How can a nanobody grip a surface where aromatic and aliphatic side chains lie among acidic and basic ones? It must cover the oily groups without leaving buried charges unpaired. That is the challenge at this helix-and-loop site on spinach oxygen-evolving enhancer protein 3. All structures and outcomes here are computed predictions, with nothing measured at the bench.

Target sequence: EARPIVVGPPPPLSGGLPGTENSDQARDGTLPYTKDRFYLQPLPPTEAAQRAKVSASEILNVKQFIDRKAWPSLQNDLRLRASYLRYDLKTVISAKPKDEKKSLQELTSKLFSSIDNLDHAAKIKSPTEAEKYYGQTVSNINEVLAKLG

Starting nanobody: EVQVVESGGGLVQPGGSLRLSCAASGFSLSNRYIDVAWYRQAPGNQHERVAIIFHAGLAFYRDSVKGRFTISRDNAKNTGYLQMNSLKSEDTAVYYCATLDLLLLLRGEEGIYWGQGTQVTVSS

Here is the predicted structure of the unmutated complex.
Amino acid sequence: EARPIVVGPPPPLSGGLPGTENSDQARDGTLPYTKDRFYLQPLPPTEAAQRAKVSASEILNVKQFIDRKAWPSLQNDLRLRASYLRYDLKTVISAKPKDEKKSLQELTSKLFSSIDNLDHAAKIKSPTEAEKYYGQTVSNINEVLAKLG
Amino acid sequence: EVQVVESGGGLVQPGGSLRLSCAASGFSLSNRYIDVAWYRQAPGNQHERVAIIFHAGLAFYRDSVKGRFTISRDNAKNTGYLQMNSLKSEDTAVYYCATLDLLLLLRGEEGIYWGQGTQVTVSS
């Protein structure tokens, strides 16, 4: 009687439901515009700050992947959370008074530099560098979160 | 096999309430990369996201439903919910549950699983 699946087409259209039967986007291999349409939905500054705090908290949780030397999982999770965090911090920064923008921009740049270094540590599979840059990432996250207050 | 099944739709008077359910199988809502969202489409209109709840529990709502609708998830029962209170005629639509696997979507793969929809009709 009931079919066990989403046999019905995905909602037919254009207009914003995520997901597509159309695999053309997947064949491109680089889909930043598709990502922007599906999971990086814009939020007002207050809500963007909330999502930024969640993304930052999830980055702290990548310690488990370092401990297990699960390097691909570390990179995947880190890159996903960092993409949300970068997007939301741009929204928050754009809404800050001029004198506060520069300070938050500098902290944000420092944070993402430490995230890039952590990602590199995972790429080269170095536990020592991963622990070092995880520590720097934690410190930089705390500074950024203090400014989102 | 991966599937999502909605239930709980129906006919209701203005001011009434309905609770929609979204049962997932073939994958786990305890997965930290899975978000749950509800969308709706009224005849002649574009689809719109009604609410989304992240794995960590943070939820966002469309302005027109804030204060009236509550999205939630029970990962132990592998089920998401949309509690709809104070329903209005403008809420009449087919409601779709969607689960978004963020890692697959980041890789440009098909990572959205959603059901056939459940009709909600609010009529005076």

Numbering runs sequentially along each chain rather than following an antibody scheme. Each trial modifies the template, the best design so far, and is compared with it.

Problem 1. What do L102I and G108I, both in CDR3, do?

Solution. The ranking is essentially unchanged, and the template stays. One substitution moves a branch and the other adds bulk, but neither design has a reliable pose, so contacts offer no explanation.

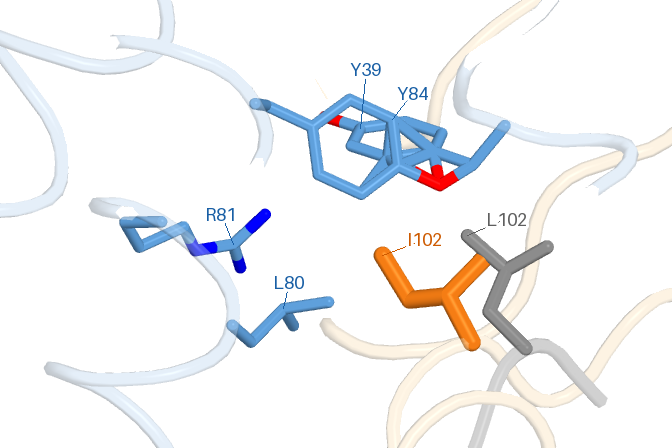
L102I with target Y39, L80, R81 and Y84; close-ups show the old side chain in gray, the new in orange and target residues in blue. Throughout, dashed lines are the polar contacts of just the one model drawn; the text follows the consensus of the predictions, so the two can differ.

Problem 2. How does CDR3 respond to L100V with I112L?

Solution. The variant probably ranks worse and is set aside. Both positions remain aliphatic, and the binder's placement is still too uncertain to interpret.

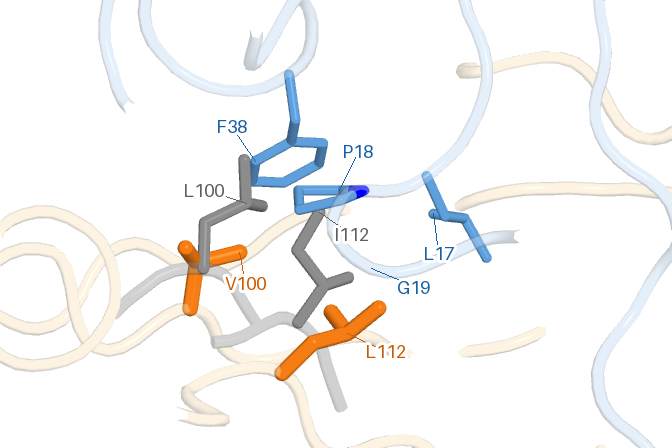
L100V and I112L with target L17, P18, G19 and F38.

Problem 3. What if L100V is paired with I112V?

Solution. This pair ranks better and becomes the template. A credible pose appears, with both valines against target F38. Only position 112 differs from trial 2, so valine is preferred to leucine there, perhaps because a shorter side chain lets the loop settle around the aromatic ring.

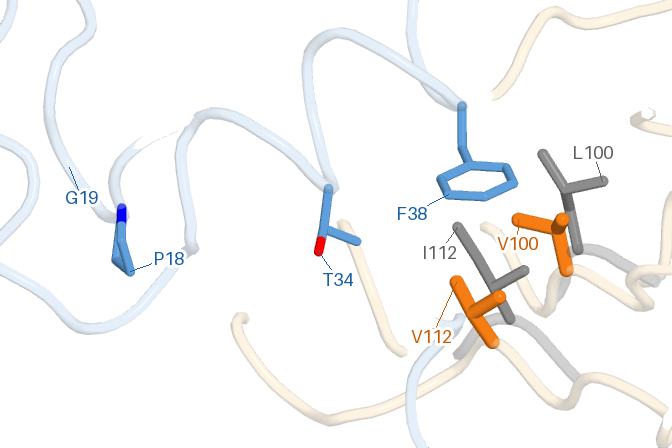
L100V and I112V with target P18, G19, T34 and F38.

Problem 4. What follows from F54Y in CDR2 and L102V in CDR3?

Solution. They are predicted to strengthen binding, and both carry forward. Y54 keeps the phenylalanine's contact with target R51, adds a hydrogen bond to it and reaches target Y84. Position 102 retains target L80 while trading Y84 for Y39. The pose shifts, costing the binder's own Y39 a hydrogen bond to the target R37 backbone. The new hydroxyl may help, though its effect is not isolated.

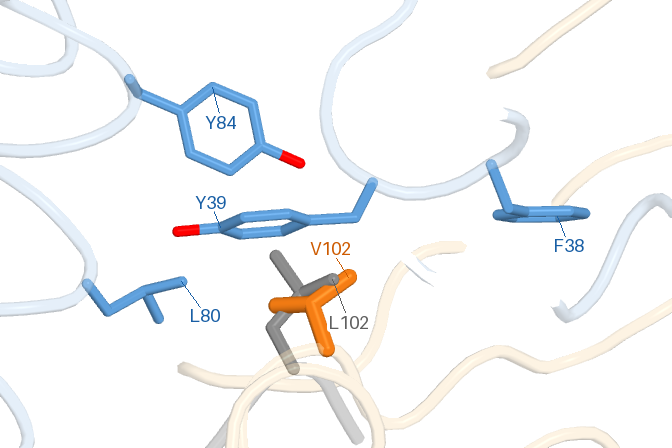
L102V with target F38, Y39, L80 and Y84.

Problem 5. How do L106T and E110L fare in CDR3?

Solution. Together they are predicted to stabilize the complex, and both are kept. In an adjusted pose, T106 still lies against target Y39 and L80, with a hydrogen bond to Y39 replacing the leucine's backbone bond to target K35. Where E110 has no consistent partner, L110 meets target G19, A26 and T34, plausibly burying more nonpolar surface.

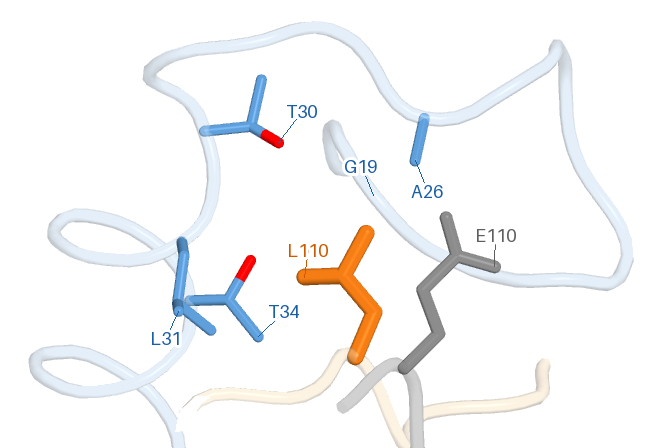
E110L with target G19, A26 and T34, the old binder overlaid on the new pose.

Problem 6. What happens with V102K and L110P in CDR3?

Solution. Predicted binding holds about level, so the template stands. K102 adds target Y39 and Y84 to the valine's L80 contact, but brings its positive charge near target R81. P110 leaves the leucine's partners for target R27 and D28. As the pose moves, the two chains' N-termini meet and binder L103 loses target L80. Gains and losses may cancel.

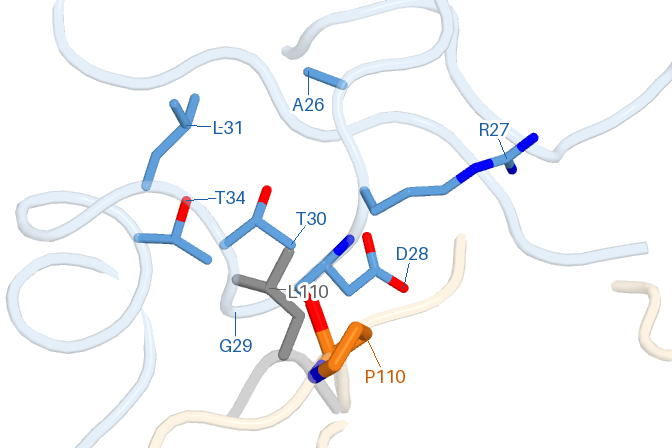
L110P with target A26, R27, D28 and T34.

Problem 7. What is the effect of V102P with T106M in CDR3?

Solution. The design ranks better and takes over as template. P102 touches target Y39 and Y84 as well as L80, without adding charge. M106 gives up the threonine's hydrogen bond, keeps target Y39 and L80, and extends to R79. The binder also repositions, bringing its R32, F60 and W114 against target F65, Q50 and F38, respectively. Proline may steady the loop while flexible methionine fills space.

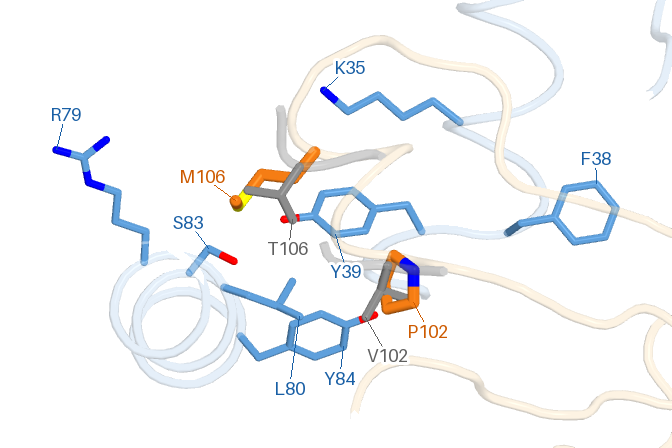
V102P and T106M with target Y39, R79, L80 and Y84.

Problem 8. Where do Y54Q in CDR2 and G108I in CDR3 leave the design?

Solution. It ranks far worse and is dropped. In the template, Y54 rests against target R51 and hydrogen-bonds to it, while G108 grazes target L31. The variant has no dependable pose. Losing the ring beside arginine could be costly, as could crowding a flexible glycine position.

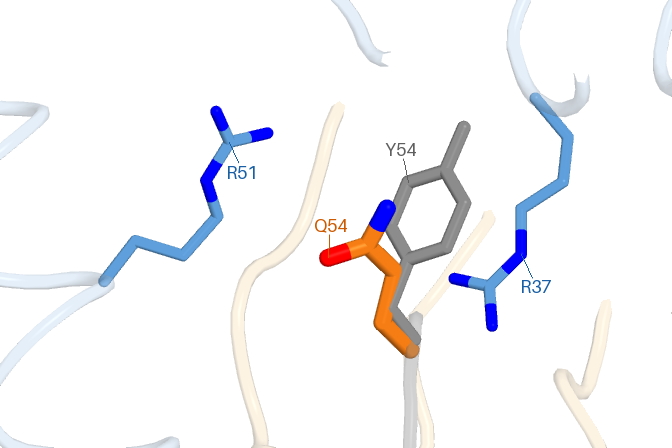
Y54Q with target R37 and R51, the old binder overlaid on the new pose.

Problem 9. What about H55K in CDR2 with Y113H in CDR3?

Solution. The pair is predicted to weaken binding greatly, and the template remains. H55 only brushes target E58 and R81, and K55 finds no steady partner. Position 113 exchanges faint contact with target N22 and S23 for faint contact with P18. These marginal contacts explain little, but the pose changes and binder R32 loses its salt bridges to target E58 and D77, a likelier source of the penalty.

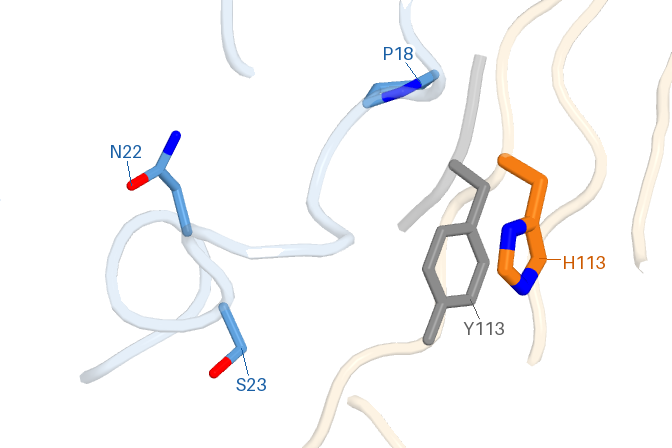
Y113H with target P18, N22 and S23.

Problem 10. How does CDR3 respond to L103W and L105Y?

Solution. They are predicted to destabilize the complex severely, and neither is kept. Template L103 sits against target N76 and L80, and L105 against target F38 and Y39. Large rings may not fit these spaces, although the variant cannot be placed well enough to tell.

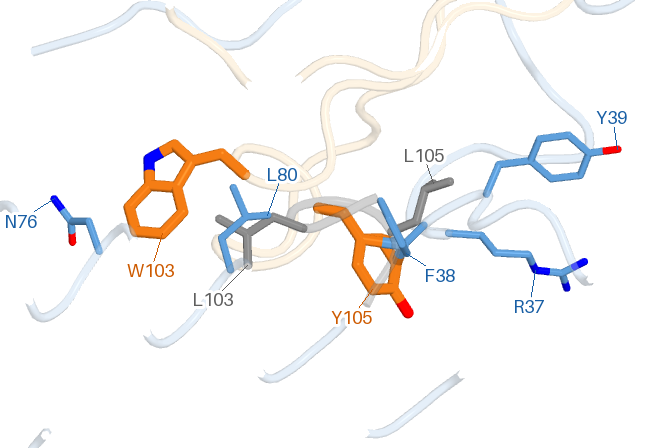
L103W and L105Y with target F38, Y39, N76 and L80, the old binder overlaid on the new pose.

Problem 11. What comes of R32K in CDR1 and F60R in CDR2?

Solution. The result ranks much worse and is discarded. R32 bridges target E58 and D77, while F60 covers target L43, E47, Q50 and R51. No trustworthy contacts replace these. Lysine keeps the charge but lacks arginine's forked hydrogen-bonding group, and R60 might repel target R51; either could contribute.

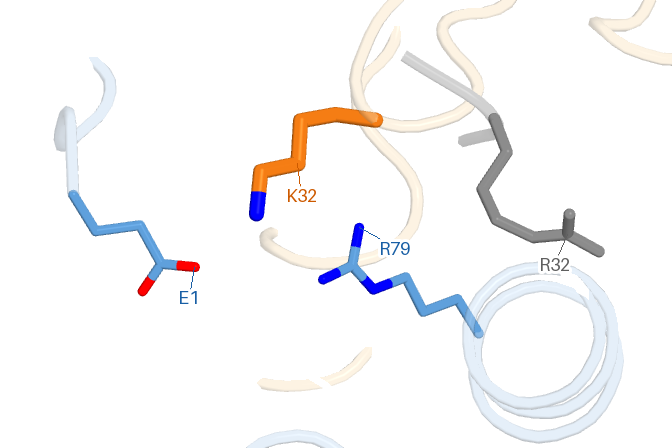
R32K with target E1 and R79, the old binder overlaid on the new pose.

Problem 12. What if L110E and V112I restore two starting CDR3 residues?

Solution. Predicted binding weakens sharply, so the template is unchanged. L110 now contacts target E21, and V112 target T34 and F38, whereas the variant's pose is unresolved. Glutamate might repel E21, yet trials 3 and 4 give credible poses with E110, which casts suspicion on the larger residue at 112.

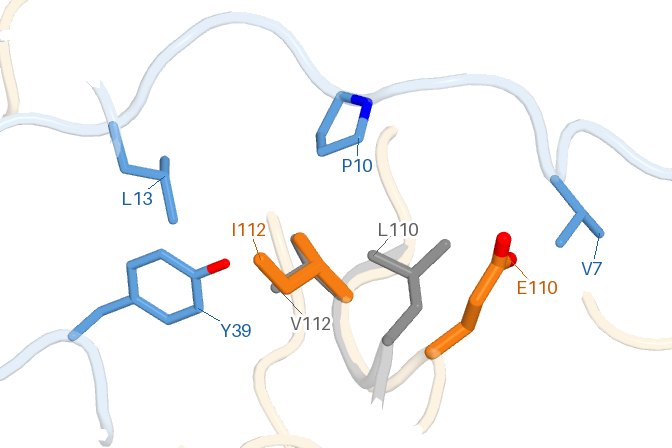
L110E and V112I with target V7, P10, L13 and Y39, the old binder overlaid on the new pose.

Problem 13. How do F60D in CDR2 and Y113T in CDR3 fare?

Solution. This variant ranks far worse and is not adopted. Its contacts are uncertain. Since Y113 merely skims target N22 and S23, the more plausible cost is replacing F60, whose ring spreads across target L43, Q50 and R51, with an acid near target E47.

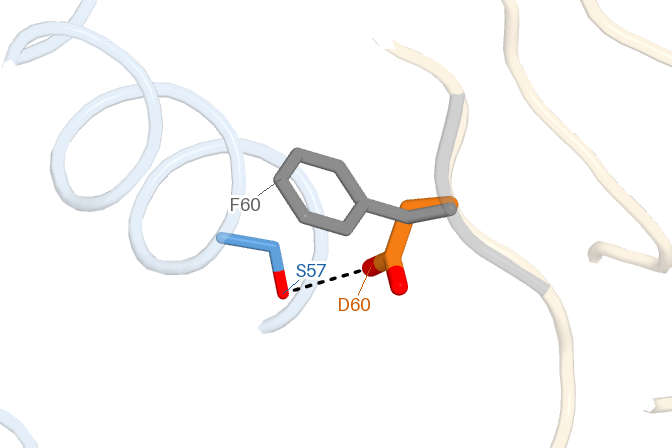
F60D with target S57, the old binder overlaid on the new pose.

Problem 14. What do L105R and V112P do in CDR3?

Solution. Strong destabilization is predicted, and the template holds. Both original side chains lean on target F38, and no convincing pose survives their replacement. Arginine may put charge into an oily patch, while proline may distort the backbone.

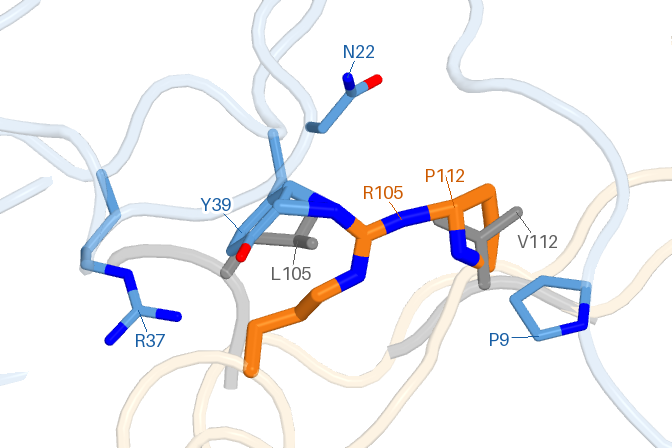
L105R and V112P with target P9, N22, R37 and Y39, the old binder overlaid on the new pose.

Problem 15. What results from M106F with L110P in CDR3?

Solution. They are predicted to weaken binding substantially and are left out. Template M106 meets target Y39, R79 and L80, and L110 meets target E21; the variant has no clear placement. P110 is tolerated in trial 6, so the rigid ring at 106 is the stronger suspect, although the surrounding sequence differs.

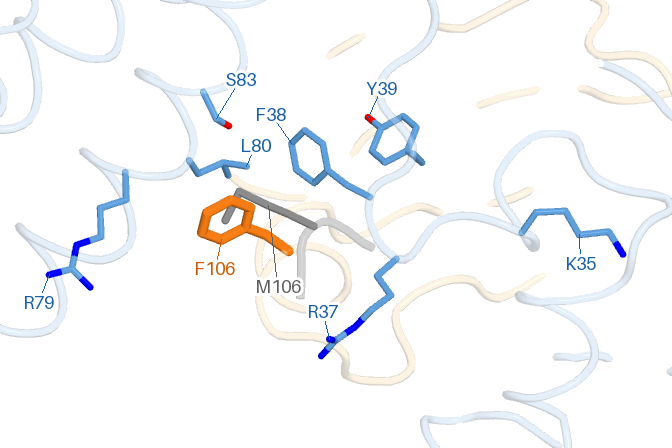
M106F with target F38, Y39, R79 and L80.

The best design is that of trial 7. It carries F54Y, L100V, L102P, L106M, E110L and I112V, ranks far better than the start and has a confidently predicted interface.

Final sequence: EVQVVESGGGLVQPGGSLRLSCAASGFSLSNRYIDVAWYRQAPGNQHERVAIIYHAGLAFYRDSVKGRFTISRDNAKNTGYLQMNSLKSEDTAVYYCATVDPLLLMRGELGVYWGQGTQVTVSS

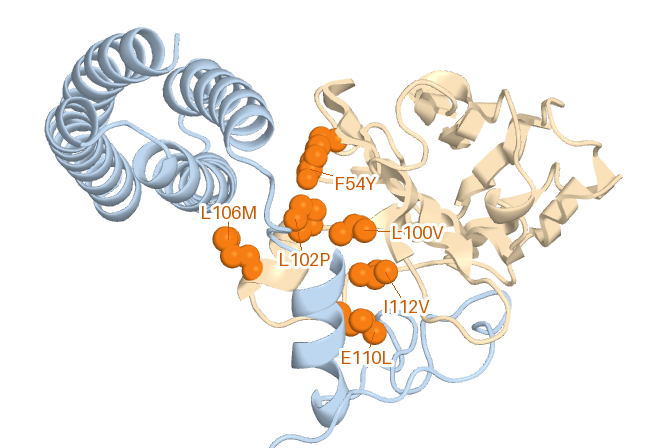
The final complex, with the target pale blue, the binder pale orange and side chains that differ from the start as orange spheres.

For this target, the predictions favor a nonpolar CDR3 face of modest bulk: valines at 100 and 112 against target F38, supported by framework W114, with P102, L103, L105 and M106 covering the patch around target Y39 and L80. Elsewhere they favor arginine at 32 to pair with target E58 and D77, tyrosine at 54 and phenylalanine at 60 beside target R51, and leucine at 110. Because substitutions come in pairs, most individual preferences remain inferences. With that caution, the predictions argue against enlarging 112, putting aromatic rings at 103, 105 or 106, introducing charge at 60 or 105, and disturbing the salt bridges of binder R32.